The target is the transcription regulator PadR N-terminal domain-containing protein from Lactobacillaceae.

Target sequence: MNNSQLLKGILEGCVLFVISDGEIYGYELVQKLNKLGFTDLIGGTVYPLLQKLEKRGDLSSQRKPSSEGPSRKYYSLTTQGRKQMTEFADQWQSLELVVNQIISRKGEQDD

Starting minibinder sequence: MEKYVRGMRRAYDELAEELTLEELREWHEDNVWNMALEIAAKGYDLEEARKALDEEFEEAMEELAQ

The predicted pose of the binder on its target:
Amino acid sequence: MNNSQLLKGILEGCVLFVISDGEIYGYELVQKLNKLGFTDLIGGTVYPLLQKLEKRGDLSSQRKPSSEGPSRKYYSLTTQGRKQMTEFADQWQSLELVVNQIISRKGEQDD
Amino acid sequence: MEKYVRGMRRAYDELAEELTLEELREWHEDNVWNMALEIAAKGYDLEEARKALDEEFEEAMEELAQ
């Protein structure tokens, strides 16, 4: 297992949570993720992830025209995406407990 | 600007693992303005950002076609 695969799985769940409040386009999503702590994250990482989630059925998209510039592609959660979002939260909590317990065992089992 | 454009190069390479080259070109057309707007928000010219993204995309397509 390498770090990029782990981070990508975590990022997928985070993206679903950010989109859950309402439709958003990719630029806004990258900004929100940066503000929340993914400070090195760029569109080059996020946009392929959005494509994957849409192809998988977790997101839907709608293109909206703009009179002041190019049209924008907005993403929303599907019903499947909301289910995946809640499953991610449960899976993260379970994983966090296991990892923390293993890390702390070196201090408790130091024989 | 170059680091943001190079970051988009990773997007094209990653998508090519799942998409045909025709599908990748469609994806680029659907998303290039969103990417250019992101770069422009960093303080760069929008038209220059679009041009740089198109050049990077075409370079990626040439490499992937080989």
């Amino acid at each position: 297992m390498n770090n990029s695969q782990l981070l990508k799985g975590i990022l997928e769940g985070c993206v679903l949570f950010v989109i859950s409040d309402g439709e958003i386009y990719g630029y806004e999503l990258v900004q929100k993720l940066n503000k929340l702590g993914f400070t090195d994250l760029i569109g080059g990482t996020v946009y392929p992830l959005l494509q994957k989630l849409e192809k998988r059925g977790d997101l839907s998209s709608q293109r909206k025209p703009s009179s002041e510039g190019p049209s924008r592609k907005y993403y929303s959660l599907t019903t499947q995406g909301r289910k995946q979002m809640t499953e991610f939260a449960d899976q993260w909590q379970s994983l966090e407990l296991v990892v923390n317990q293993i890390i702390s065992r070196k201090g408790e089992q130091d024989d | 600007m170059e680091k943001y454009v190079r970051g988009m190069r990773r997007a094209y390479d990653e998508l090519a693992e799942e998409l045909t080259l025709e599908e990748l070109r469609e994806w680029h057309e659907d998303n290039v303005w969103n990417m250019a707007l992101e770069i422009a928000a960093k303080g760069y010219d929008l038209e220059e950002a679009r041009k740089a993204l198109d050049e990077e995309f075409e370079e990626a397509m040439e490499e992937l076609a080989q």

All structures and binding effects described here are computational predictions, not measurements.

## Mutant 1

M8R is predicted to be harmful, and the starting design remains the incumbent. Met8, in the binder's first helix, lies against the target's Gly43, Gly44 and Tyr47. The arginine mutant cannot be placed reliably on the target, perhaps because this uncharged patch offers a positive side chain no partner.

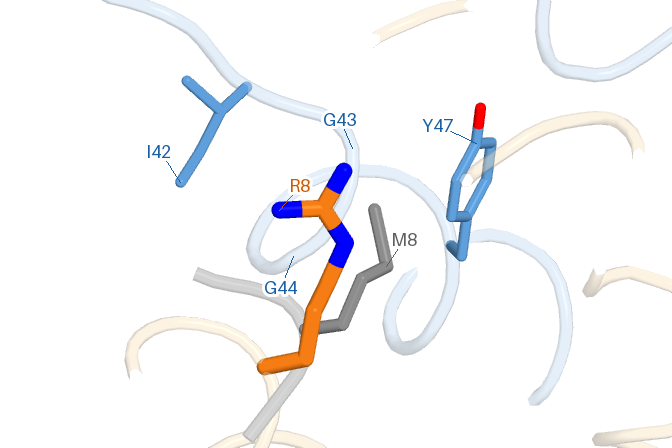
M8R beside target Ile42, Gly43, Gly44 and Tyr47, with the old side chain gray, the new one orange and target residues blue. The close-ups each come from a single predicted structure, whose polar contacts are dashed; the description keeps to bonds found in a majority of the models.

## Mutant 2

L37M leaves predicted affinity essentially unchanged and is not kept. In the second helix, Leu37 only grazes target Arg72, whereas methionine rests against it. Binder Asp30 also gains a salt bridge to target Lys73, without evident benefit.

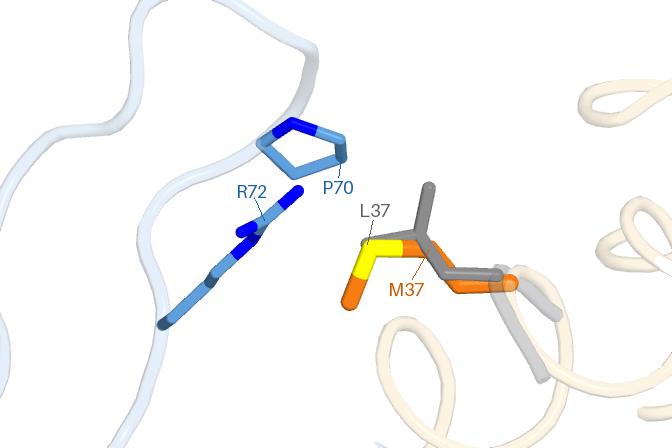
L37M with target Pro70 and Arg72.

## Mutant 3

M8L is predicted to be harmless but brings no gain, so Met8 stays. Leucine touches target Gly43 while losing Gly44 and Tyr47, and binder Asp30 again pairs with target Lys73. Given the arginine result, nonpolar character may matter more here than methionine's exact contacts.

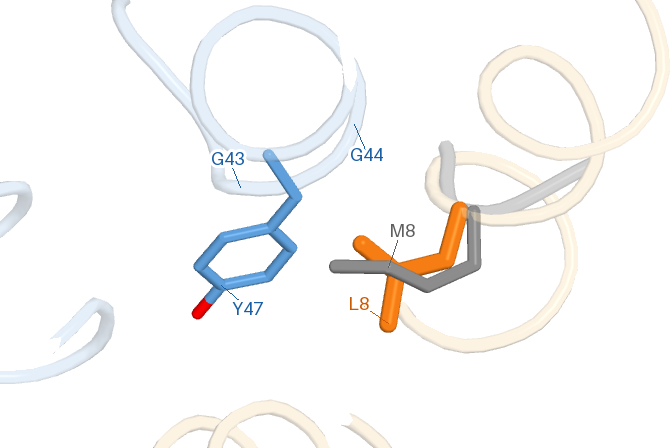
M8L with target Gly43, Gly44 and Tyr47.

## Mutant 4

Combining Y12W, W27F and L37M gives a better predicted binder, which becomes the incumbent. Position 12 makes no lasting target contact with either side chain. In the second helix, Trp27 meets only target Tyr47, while Phe27 also reaches Pro48 and Gln51. Met37 now lies against target Tyr27. Binder Asp30 bridges to Lys73, and Asn31 gains contact with Tyr47 as Met8 loses it. The smaller ring at position 27 may fit better, but its contribution is not isolated.

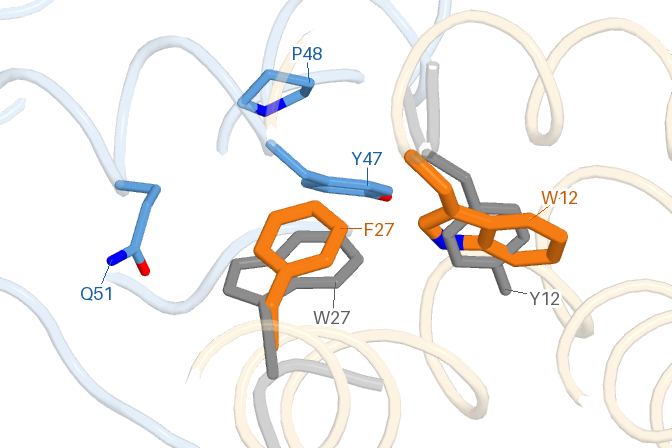
W27F and Y12W with target Tyr47, Pro48 and Gln51.

## Mutant 5

N31D underperforms in silico and is discarded. Binder Asn31 sits against target Tyr47, whereas aspartate leaves that ring and only brushes Tyr75. Binder Glu38 also loses its packing with Tyr47. New contacts from binder Tyr4, Asp30 and Asn34 do not compensate. A neutral amide probably suits this aromatic neighbor better than a carboxylate, which is costly to shield from water.

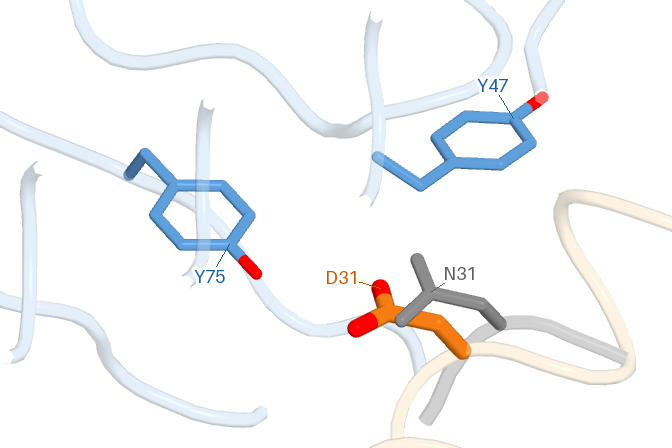
N31D with target Tyr47 and Tyr75.

## Mutant 6

With V5I, predicted affinity is higher, and the mutation is carried forward. Neither side chain at this first-helix position engages the target consistently. Elsewhere, binder Tyr4, Met8 and Met35 gain contacts with target Ile42, Tyr47 and Gly43, respectively, while Glu38 loses its packing with Tyr47. The effect appears indirect, with the larger side chain possibly adjusting how the binder's helices sit.

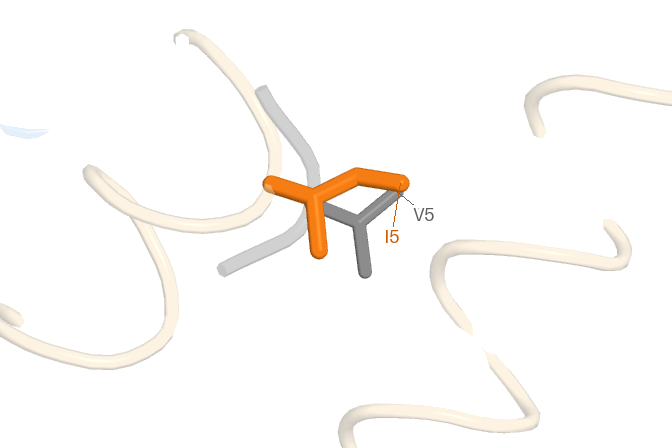
V5I, with no target residue close enough to be drawn.

## Mutant 7

The F27Y mutant is expected to be a much weaker binder, so Phe27 stays. Both rings contact target Tyr47, Pro48 and Gln51, which leaves the size of the drop unexplained. Binder Met8 shifts from Tyr47 to Gly43 and Gly44, Ala11 loses Pro48, and Met35 loses Gly43, although Asn34 gains a hydrogen bond to the backbone of target Tyr27. The added hydroxyl may be poorly accommodated at the ring's tip, disturbing the surrounding fit.

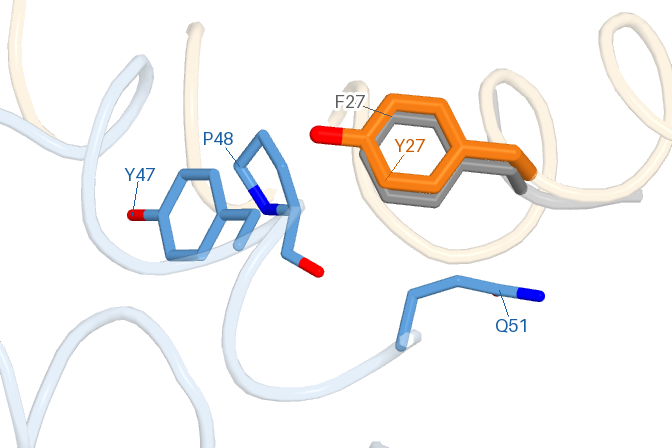
F27Y with target Tyr47, Pro48 and Gln51.

## Mutant 8

Together, A11V, E14D and L15I yield a poorer predicted binder and are dropped. Along the first helix, Val11 adds target Gly44 to alanine's Pro48 contact, Asp14 loses glutamate's faint contact with target Lys8, and Ile15 touches Pro48 as leucine does. The Tyr4, Met8 and Met35 contacts gained with V5I disappear, while binder Asn34 and Glu38 make new ones. All three replacements favor helices less than the originals do, which may contribute, but none can be singled out.

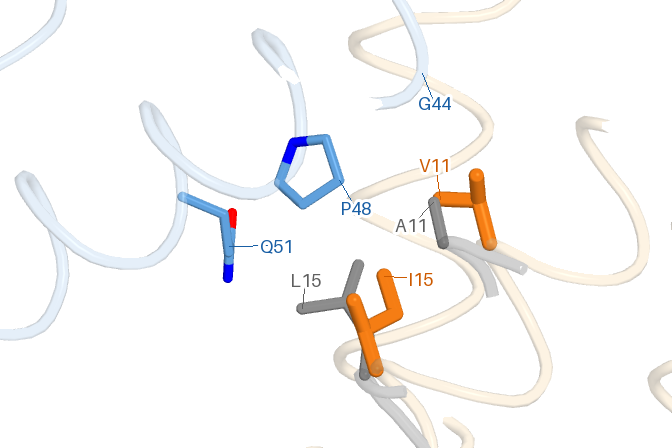
A11V and L15I with target Gly44, Pro48 and Gln51.

## Mutant 9

Predicted affinity is far lower with A11M, L19Y and M37G, and the incumbent stands. In the incumbent, Ala11 lies against target Pro48, the loop residue Leu19 skims Gln51 and Lys55, and Met37 rests on target Tyr27. The mutant has no dependable binding arrangement. Methionine could crowd the space beside Pro48, and glycine both removes a side chain and tends to destabilize helices, but these possibilities are not separated.

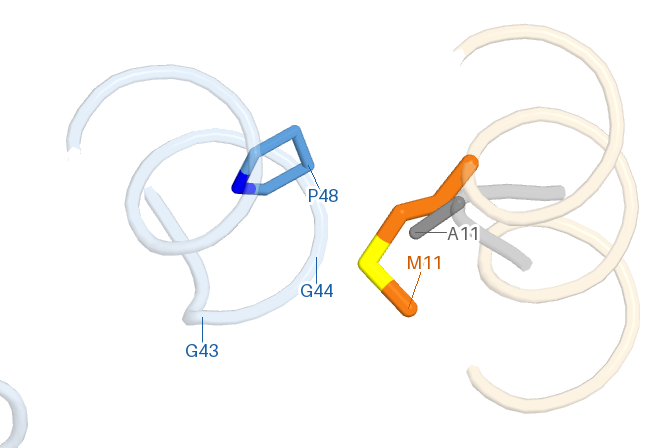
A11M with target Gly43, Gly44 and Pro48.

## Mutant 10

M35S outperforms the incumbent in silico and replaces it. Met35, in the second helix, contacts target Gly43 and Tyr47, while serine only grazes Tyr47. Binder Asn34 gains a hydrogen bond to the backbone of target Tyr27. Removing bulk may let the helix settle more favorably. The bond alone is unlikely to explain the gain, since it also appears in mutants 7 and 8.

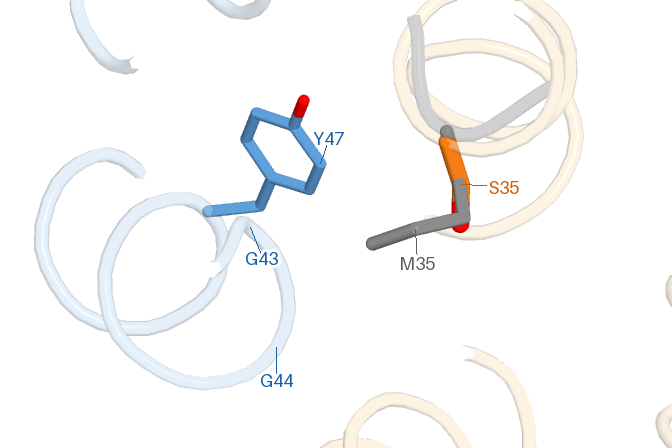
M35S with target Gly43, Gly44 and Tyr47.

## Mutant 11

K42E is predicted to be neutral and is not adopted. This second-helix position has no persistent target contact before or after, which probably explains why reversing its charge matters so little.

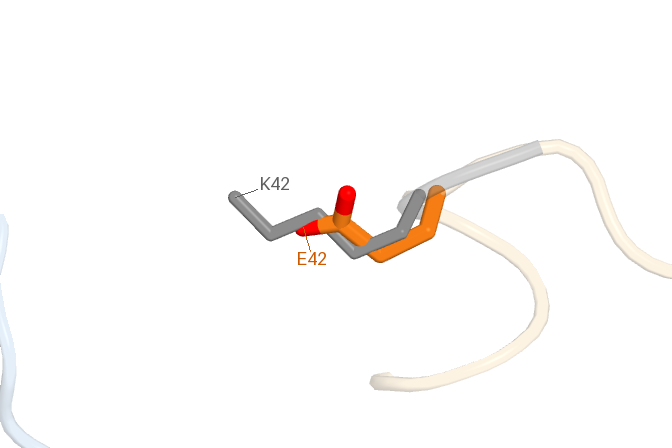
K42E, with no target residue near enough to show.

## Mutant 12

D13E performs much like the incumbent in silico, so Asp13 stays. The mutation lengthens an acidic side chain in the first helix, and neither version holds a contact with the target.

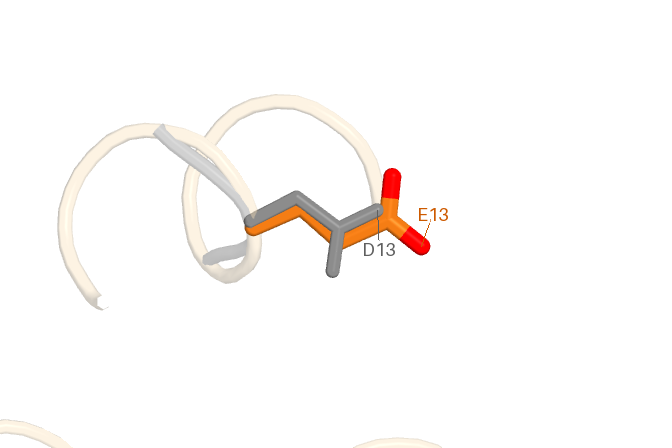
D13E, with no target residue within drawing range.

## Mutant 13

E59R makes no appreciable difference to predicted binding and is set aside. The position lies in the binder's third helix, where neither charge finds a regular partner on the target.

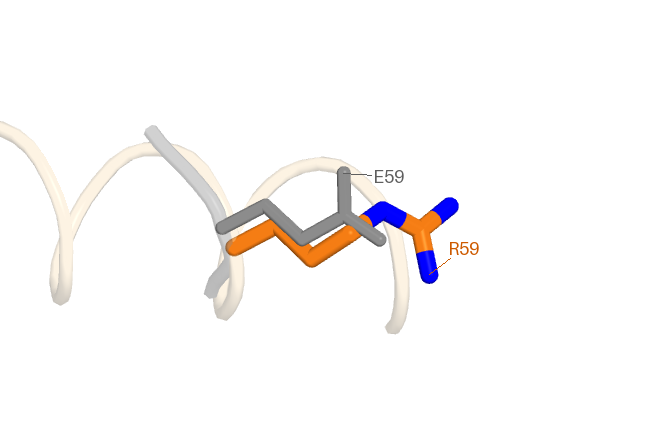
E59R, with no target residue close enough to appear.

## Mutant 14

On its own, L19Y is predicted to be harmless, though the incumbent is retained. Leu19 now rests against target Gln51. Tyrosine keeps that contact and adds Lys55, while binder Leu15 gains Lys52, so extra contact along this polar edge seems to earn little. The tolerance points toward A11M or M37G as the liability in mutant 9, although that mutant lacked M35S.

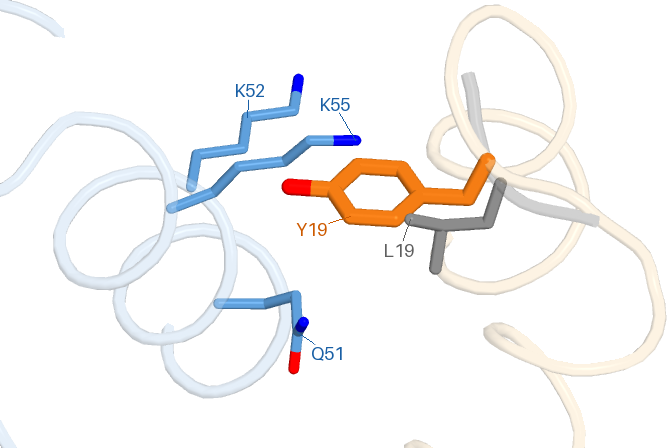
L19Y with target Gln51, Lys52 and Lys55.

## Mutant 15

Combining D13E, E59R and E62K leaves predicted affinity about level, and none is kept. Position 13 in the first helix and positions 59 and 62 in the third form no sustained target contacts, before or after. Even a sizeable shift toward positive charge appears unimportant at these sites.

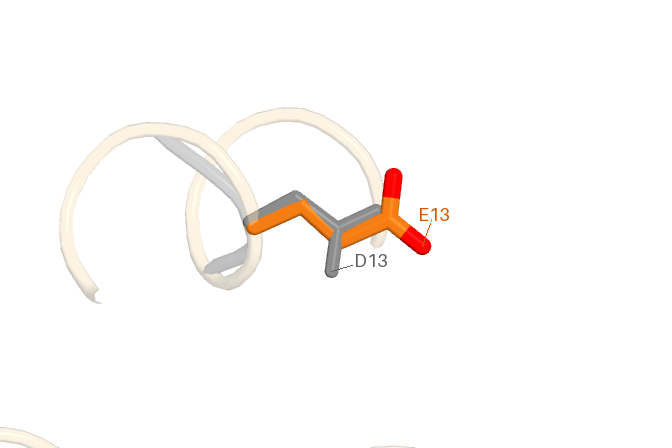
D13E from the combined mutant, with no target residue near enough to show.

## Mutant 16

The mutant carrying L15I, E18S and E38D is expected to be a weaker binder and is discarded. Ile15 keeps leucine's contact with target Pro48 but loses Gln51. Ser18 forms a backbone-mediated hydrogen bond with target Lys55, which Glu18 only brushes. Like Glu38, Asp38 contacts target Tyr27 and Tyr47 and hydrogen bonds to the latter, but it loses the bond to the Gly43 backbone, probably because it is shorter. Either loss could matter, and L15I, also present in mutant 8, is never tested alone.

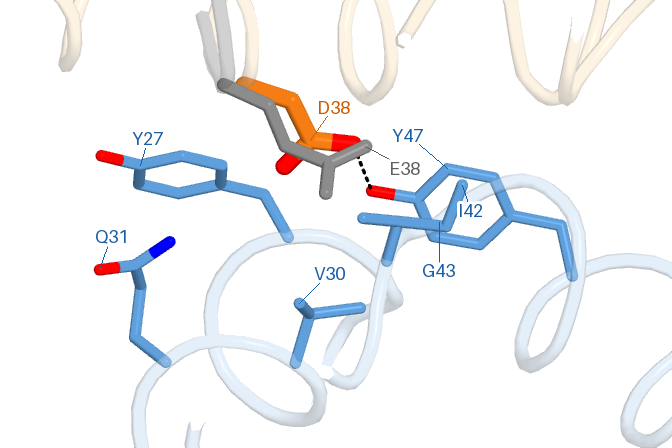
E38D with target Tyr27, Val30, Gln31, Ile42, Gly43 and Tyr47.

## Mutant 17

E14A is predicted to have little effect, and Glu14 stays. Alanine gives up the salt bridge to target Lys8 and makes no replacement contact. The ion pair may contribute little, or alanine's preference for helices may offset its loss.

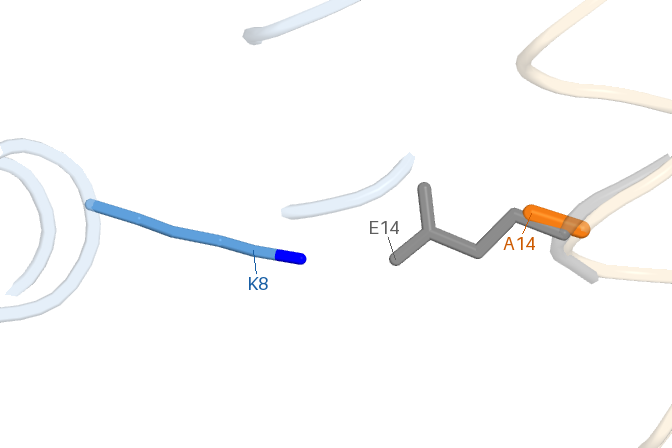
E14A with target Lys8.

## The final design and what the target favors

The best design is mutant 10, which carries V5I, Y12W, W27F, M35S and L37M. It has a confidently modelled interface and is expected to bind far more strongly than the starting design.

Final sequence: MEKYIRGMRRAWDELAEELTLEELREFHEDNVWNSAMEIAAKGYDLEEARKALDEEFEEAMEELAQ

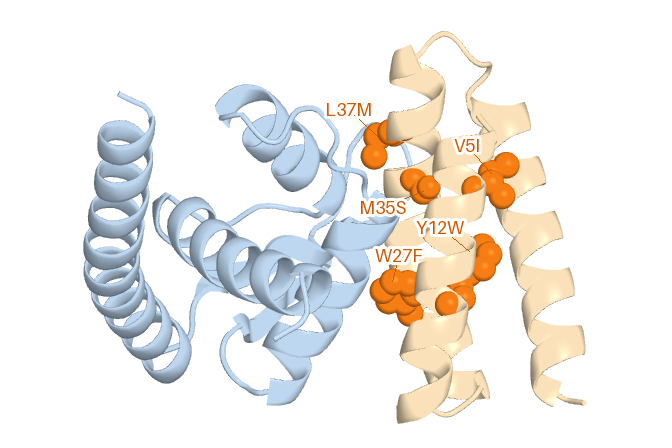
The final complex, with the target pale blue, the binder pale orange and side chains that differ from the start as orange spheres.

The predictions favor a largely nonpolar surface over the target helix bearing Gly44, Tyr47, Pro48 and Gln51. The binder supplies it with phenylalanine at 27, a nonpolar side chain at 8, and Ala11 and Leu15, whose replacements are tested only in combinations. Neutral Asn31 suits target Tyr47, serine is preferred to methionine at 35, and isoleucine at 5 appears to help indirectly.

Around this center, binder Glu38 has the reach to hydrogen bond with both Tyr47 and the Gly43 backbone, while Asn34 and Met37 engage target Tyr27. Binder Asp30 pairs with Arg63 and Lys73, Tyr4 meets Ile42, and Trp33 meets Pro70, though these three positions are never varied.

The predictions disfavor arginine at binder position 8, aspartate at 31 and especially tyrosine at 27. More tentatively, they argue against enlarging Ala11, replacing Leu15 with isoleucine, placing glycine at 37 or shortening Glu38. Binder positions 13, 14, 19, 42, 59 and 62 tolerate the substitutions tried, and additional contacts alone do not ensure higher predicted affinity.